Interviewer: An arginine on a target helix sits at the centre of this site, ringed by nanobody side chains. The target is a DUF2237 domain-containing protein from Planctomycetaceae bacterium TMED10: MAEQKNVLGGPLQVCCTSPMAGYYRDGSCRVAAGMEARNTLCAEVTEDFLEFTRLRGNDLITPNAELDFPGLKPGDRYCLCPRNWNEAFKAGVAPPVVLEATHLDTLESIDLDDLQAHAIDGKANIQ

The starting nanobody is: QVQLQESGGGLVQAGGSLRLSCAVSGSISSINVMDWYRQAPGKQRELVASLNKGDVTFYADSVKGRFTITRDNAKNTVYLQMNSLKPEDTAVYYCHAERIVGPFDFITDEYWGQGTQVTVSS

Predicted complex (target, then binder):
């Protein structure tokens, strides 16, 4: 499988392993071969973001045993749909972004300048 | 389909009040969230207020305590009550709606009104 790239043009880094993120359940915001890109943006979620996105129908707080999803808490890292991040950005509640763990395809939807304005250090918070 | 028509904009003195209306037609029961956005000249469009099916609300920090979003289901109309208006509230205000159309992954359609001008003079 070809190495996938982040929004900086480097190799896509791990986003989060608790909960295990990504289509391949390896902690990376990868795009599956032959499938449309979905949850490509690695973010460190905040309380304000979690409440806002839940209001809009994206409930990331409630555990979902069917999907093996334990729910997120503020400070967790996870692969988000770029549309949900962009709505939060326009509301002034966008969470910090880990650029090195954010898939290059995110740039189809979101300007790099906007992502960079919310960037955090990807290595400092990997557990 | 969903169609949105704003009304109620105009010129108002600072400290005054104005109520915007958004008449909603079409597939109203499928709408998950209703929003008001605004855009001042040379600025990015920003979210001002949201109201979901469960009557949970969100307000931008710049308008908290001054603006109130409400819904009248009998009239299929969403309102934005704007009190204690300031010159910095001057913008075109847009009604916006989202409808969830996919079974998962939050696939949505969105709809915009044409906008209504609000001008707050000092």
């Amino acid at each position: 499988m070809a190495e996938q790239k982040n929004v900086l043009g480097g190799p896509l880094q791990v986003c989060c392993t608790s909960p295990m993120a990504g289509y391949y359940r390896d902690g990376s915001c990868r795009v599956a071969a032959g499938m449309e890109a979905r949850n490509t943006l690695c973010a460190e979620v905040t309380e304000d973001f979690l409440e806002f996105t839940r209001l809009r129908g994206n409930d990331l707080i409630t555990p979902n045993a069917e999907l093996d999803f334990p729910g997120l808490k503020p400070g967790d890292r996870y692969c988000l749909c770029p549309r949900n991040w962009n709505e939060a950005f326009k509301a002034g509640v966008a969470p910090p972004v880990v650029l090195e763990a954010t898939h290059l395809d995110t740039l189809e939807s979101i300007d790099l300048d906007d992502l960079q304005a919310h960037a955090i250090d990807g290595k400092a918070n990997i557990q | 389909q969903v169609q949105l028509q704003e009304s109620g904009g105009g010129l108002v003195q600072a400290g005054g009040s104005l109520r915007l209306s958004c008449a909603v037609s079409g597939s109203i029961s499928s709408i998950n969230v209703m929003d008001w956005y605004r855009q001042a000249p040379g600025k990015q469009r920003e979210l001002v207020a949201s109201l979901n099916k469960g009557d949970v609300t969100f307000y931008a920090d710049s308008v908290k305590g001054r603006f109130t979003i409400t819904r009248d289901n009998a009239k299929n109309t969403v309102y934005l009550q704007m009190n204690s208006l300031k010159p910095e509230d001057t913008a075109v205000y847009y009604c916006h709606a989202e409808r969830i159309v996919g079974p998962f992954d939050f696939i949505t359609d969105e709809y915009w009104g044409q906008g209504t001008q609000v001008t707050v003079s000092s």

How do they meet?

Designer: Every structure and binding effect here is inferred by computation, not observed. Numbering runs sequentially along each chain, and that arginine is R56. The binder's D35 and E98 form salt bridges with it, S50 hydrogen-bonds to it, and V33 rests against it. CDR2 and the framework cover the target's F52, L55, K90 and A91, while CDR3 reaches its R38 and R83.

Interviewer: What does E110->K do in CDR3?

Designer: Predicted affinity falls, so the start remains the running best. The glutamate's salt bridge with target R83 gives way to one between lysine and target E87, and binder F106 gains a backbone hydrogen bond to R83. The new contacts apparently fail to repay the loss.

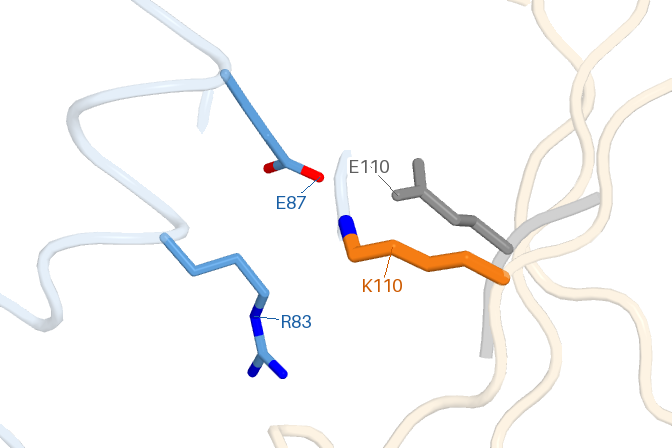
E110->K beside target R83 and E87, with the old side chain gray, the new one orange and target residues blue. Throughout, dashed lines are the polar contacts of just the one model drawn; some don't hold up in repeat predictions, and the text doesn't count them.

Interviewer: And N52->R/V56->F/E98->Y/D109->E?

Designer: That variant scores far below the start. Binder N52 and V56 originally lie against target L55, E98 pairs with target R56 and R83, and D109 only grazes R83. Added bulk and lost charge pairing could both hurt, but no reliable bound arrangement emerges to confirm either.

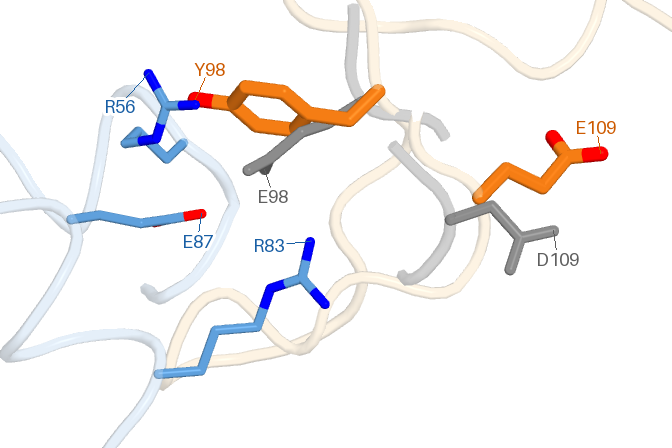
E98->Y/D109->E overlaid on the earlier pose, near target R56, R83 and E87.

Interviewer: How about V33->L/N52->H/F58->Y/T108->S?

Designer: It is expected to reduce affinity sharply, and its placement is uncertain. These substitutions disturb all three CDRs: V33 against target R56, N52 bonded to the backbone of target L55, F58 over target F52 and A91, and T108 bonded to target R83. None can be blamed individually.

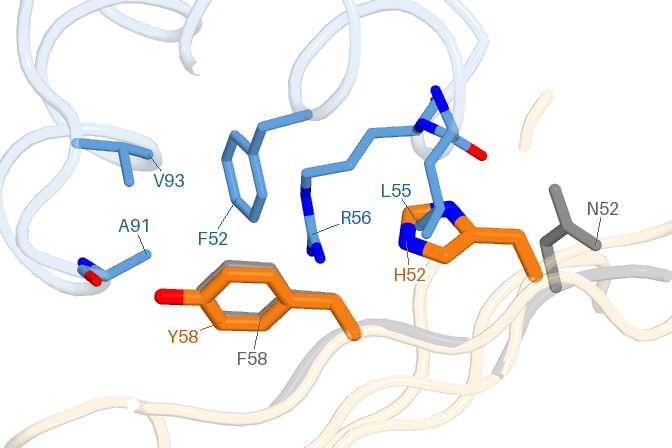
F58->Y/N52->H on the earlier pose, with target F52, L55 and A91.

Interviewer: What comes of V56->F/F58->V/D105->Q/D109->Y?

Designer: Predicted affinity falls steeply, with no dependable model of the complex. Valine offers less surface than F58 for covering target F52 and A91, and glutamine cannot keep D105's salt bridge with target R38. The new rings at binder positions 56 and 109 may contribute too.

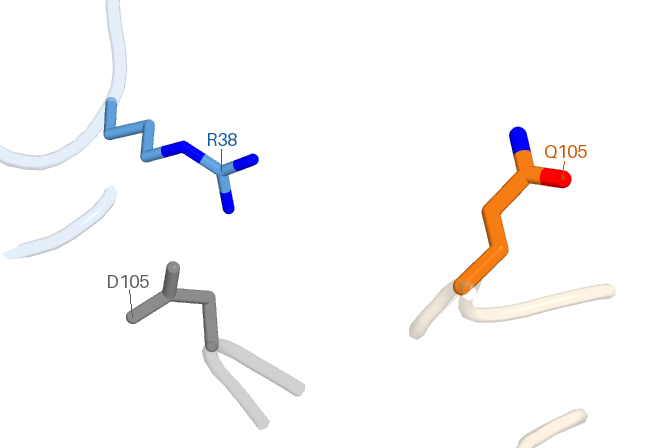
D105->Q on the earlier pose, beside target R38.

Interviewer: What about E98->M, in CDR3?

Designer: The modelled interface improves, and this becomes the running best. Glutamate bridges target R56 and R83 but also sits near the negatively charged target E87. Methionine gives up both bridges and packs against R56. Relief from repulsion, plus flexible nonpolar contact, plausibly outweighs the lost attraction.

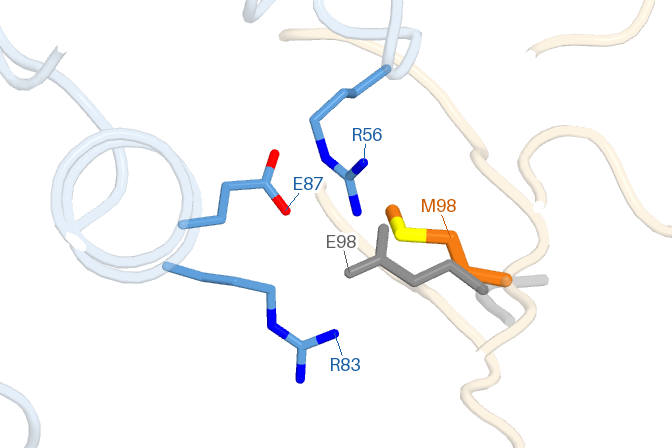
E98->M among target R56, R83 and E87.

Interviewer: With M98 carried forward, how does S50->G/T57->A/P103->L/D105->E fare?

Designer: It scores far below the running best and finds no clear binding position. Glycine removes the S50 hydroxyl that bonds to target R56, and glutamate lengthens the side chain paired with target R38. T57 and P103 merely brush target L55 and N58, though replacing proline could reshape CDR3.

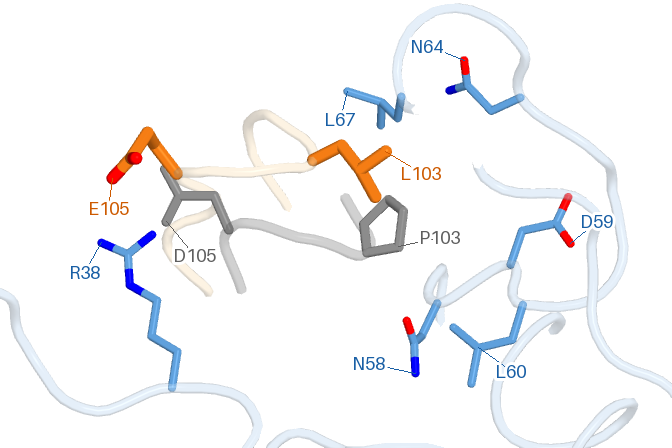
D105->E/P103->L on the earlier pose, near target R38, N58 and L67.

Interviewer: And V56->S/F58->Y/M98->H/F106->Y?

Designer: The modelled interface deteriorates badly, leaving the new contacts uncertain. Each substitution adds polarity at a packing position: V56 on target L55, F58 on target F52, A91 and V93, M98 on target R56, and F106 on target N58 and C81. This variant alone cannot tell us which matters.

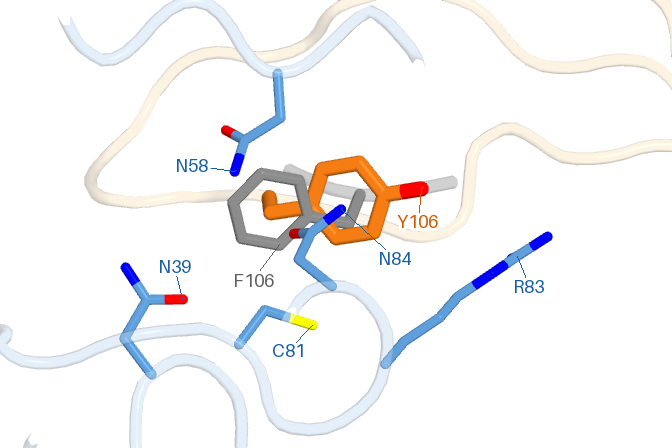
F106->Y with target N58, C81, R83 and N84.

Interviewer: What happens with S50->D/G102->E/F106->N/T108->A?

Designer: It is predicted to diminish binding greatly. The substitutions put a charge at S50, beside target R56, remove the F106 ring from target N58 and C81, and delete the T108 hydroxyl bonded to target R83. Binder G102 has no stable contact to lose. Without a trustworthy structure, the cause stays open.

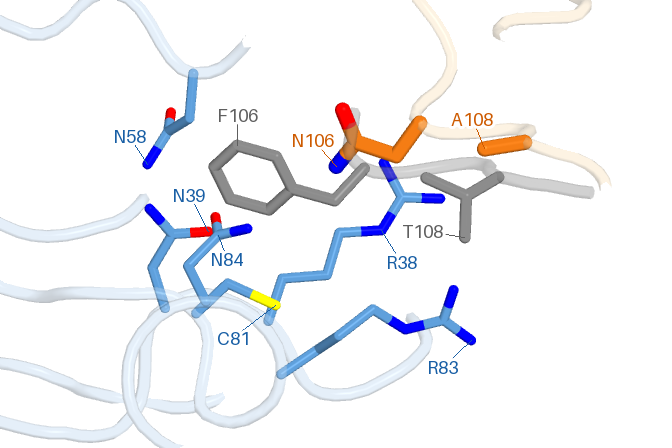
F106->N/T108->A on the earlier pose, near target N58, C81 and R83.

Interviewer: What does D35->E do in CDR1?

Designer: Predicted affinity falls sharply, and the nanobody has no settled placement. Aspartate forms a salt bridge with target R56, and glutamate carries the same charge one methylene farther out. That suggests this contact depends on precise reach as well as charge.

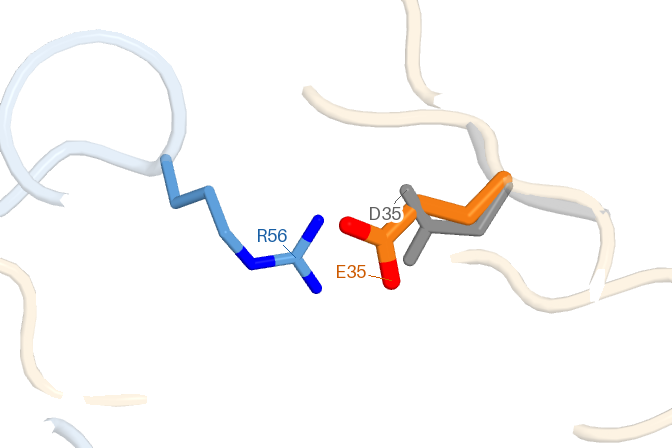
D35->E on the earlier pose, beside target R56.

Interviewer: How does V56->S/F106->Y fare?

Designer: Predicted affinity rises, and both substitutions join the running best. In CDR2, serine keeps valine's contact with target L55. In CDR3, the ring shifts from target N58 and C81 to target R38, while the residue's backbone bonds to target R83. Either substitution could supply the gain. Since both also appear alongside F58->Y/M98->H, that earlier loss probably involves one or both of those.

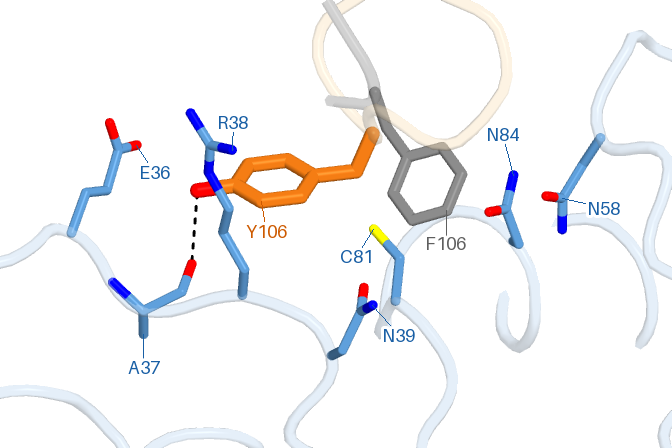
F106->Y with target R38, N58 and C81.

Interviewer: And S50->V, in CDR2?

Designer: It is expected to reduce affinity greatly, and no convincing complex forms in the prediction. Serine's hydroxyl bonds to target R56, whereas valine is branched and nonpolar. The lost bond, crowding beside the arginine, or both could explain it.

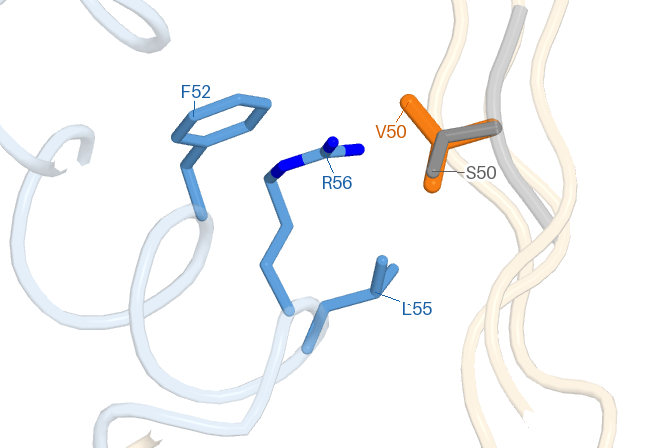
S50->V on the earlier pose, near target F52, L55 and R56.

Interviewer: What about V33->A/E110->K?

Designer: The pair scores far below the running best, with its binding geometry unresolved. Alanine trims the valine that rests against target R56. Binder E110 has no lasting contact at this stage, but lysine there is unfavorable in the starting design, so the alanine may not be solely responsible.

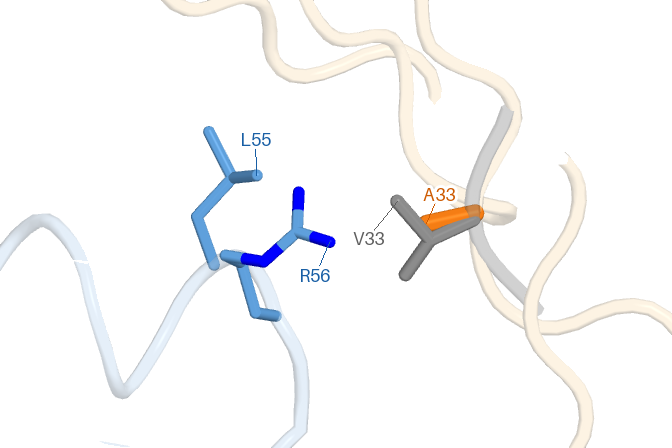
V33->A on the earlier pose, with target L55 and R56.

Interviewer: What follows from D35->W/I107->E?

Designer: The modelled interface deteriorates severely, and no new contacts can be trusted. Tryptophan replaces a short acid paired with target R56 by a large neutral ring. Binder I107 makes no consistent contact, so position 35 is the likelier cause, especially given its sensitivity to glutamate.

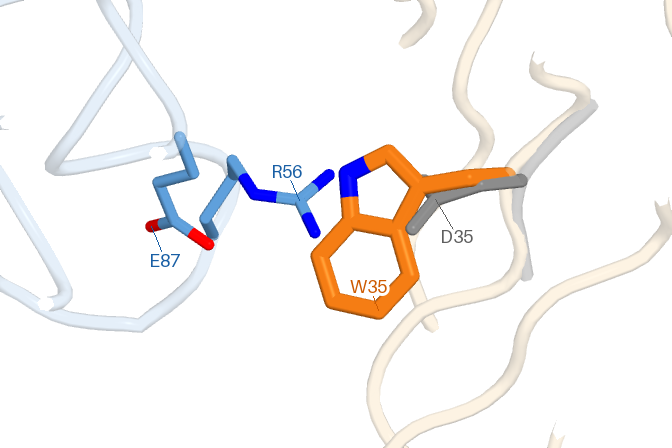
D35->W on the earlier pose, near target R56 and E87.

Interviewer: And S29->L/I31->L/G102->A/E110->D?

Designer: This variant is predicted to boost binding, and all four substitutions are carried forward. Aspartate 110 forms a salt bridge with target R83, which the glutamate no longer holds. Binder positions 29, 31 and 102 lack stable contacts before and after. Elsewhere, D105 gains packing against target R38, and Y106 touches target N58 and bonds to the backbone of target R56. The shorter acid may help seat CDR3, but its effect is not isolated.

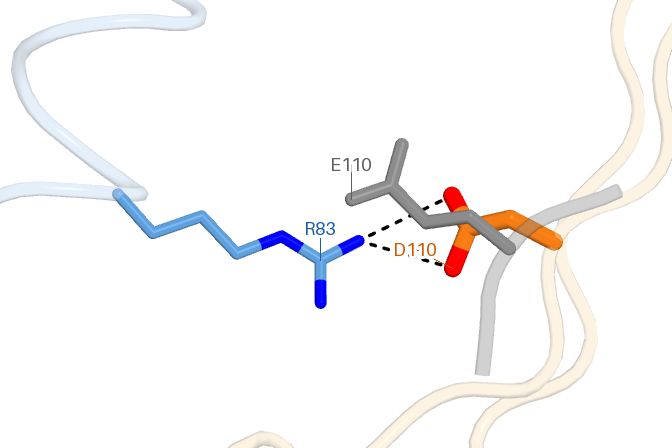
E110->D beside target R83.

Interviewer: How about S50->T/N52->W?

Designer: Predicted affinity falls a long way, with no reliable fit to the target. Threonine keeps a hydroxyl but adds a methyl beside target R56. Tryptophan removes the amide that bonds to the backbone of target L55 and adds much more bulk. This part of CDR2 may have little spare room.

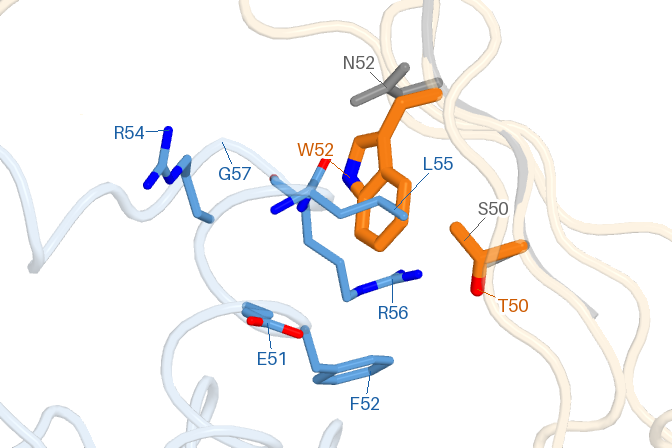
N52->W/S50->T on the earlier pose, with target F52, L55 and R56.

Interviewer: What does Y106->H do?

Designer: Predicted affinity is essentially unchanged, so tyrosine stays. It lies against target G57, N58, R83, N84 and E87, hydrogen-bonding to E87 and the R56 backbone. Histidine instead bonds to target N39 and N84 and touches C81. This polar region seems to accommodate either ring through different partners.

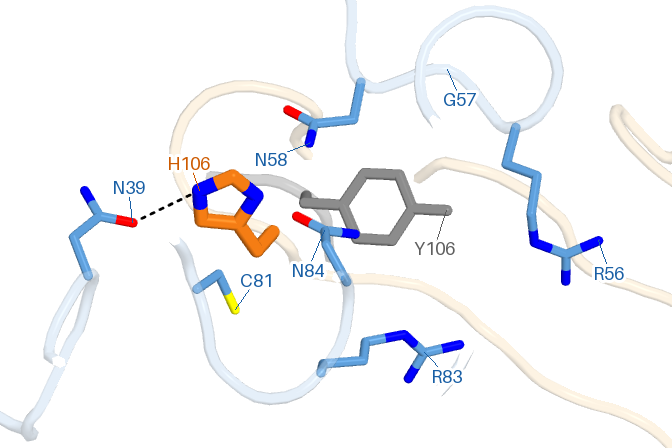
Y106->H among target N39, R56, C81 and N84.

Interviewer: Which design comes out best overall?

Designer: The one carrying S29->L/I31->L/V56->S/E98->M/G102->A/F106->Y/E110->D. Its predicted affinity is far above the start's, and its interface is modelled with confidence: QVQLQESGGGLVQAGGSLRLSCAVSGSILSLNVMDWYRQAPGKQRELVASLNKGDSTFYADSVKGRFTITRDNAKNTVYLQMNSLKPEDTAVYYCHAMRIVAPFDYITDDYWGQGTQVTVSS

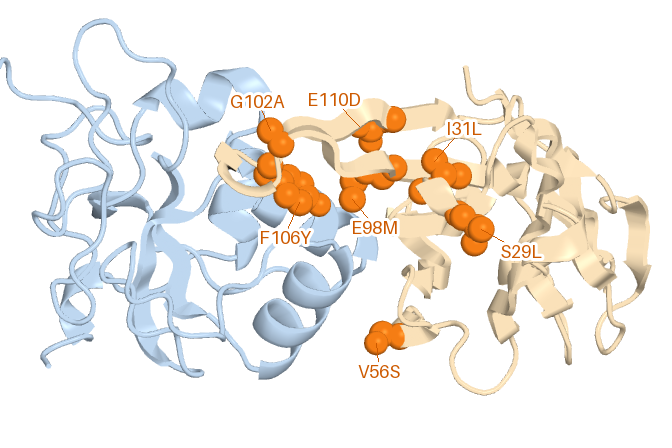
The final complex, with the target pale blue, the binder pale orange and side chains that differ from the start as orange spheres.

Interviewer: So what does this target want from a binder?

Designer: The predictions favor a close fit around target R56: a short acid at binder position 35, a small hydroxyl side chain at 50, and methionine over glutamate at 98, near target E87. Single substitutions support those choices. The case for the rest comes mainly from contacts and combined substitutions. Binder V33 flanks R56, N52 and S56 meet target L55, and hydrophobic L47 and F58 cover target F52 and A91. In CDR3, the favored arrangement has aspartates at 105 and 110 facing target R38 and R83, T108 bonded to R83, and a ring capable of hydrogen bonding at 106.

The predictions argue against lengthening D35, putting valine at 50, or reversing the charge at 110. Replacing binder N52 or F58 also looks risky, though those losses always come with other substitutions.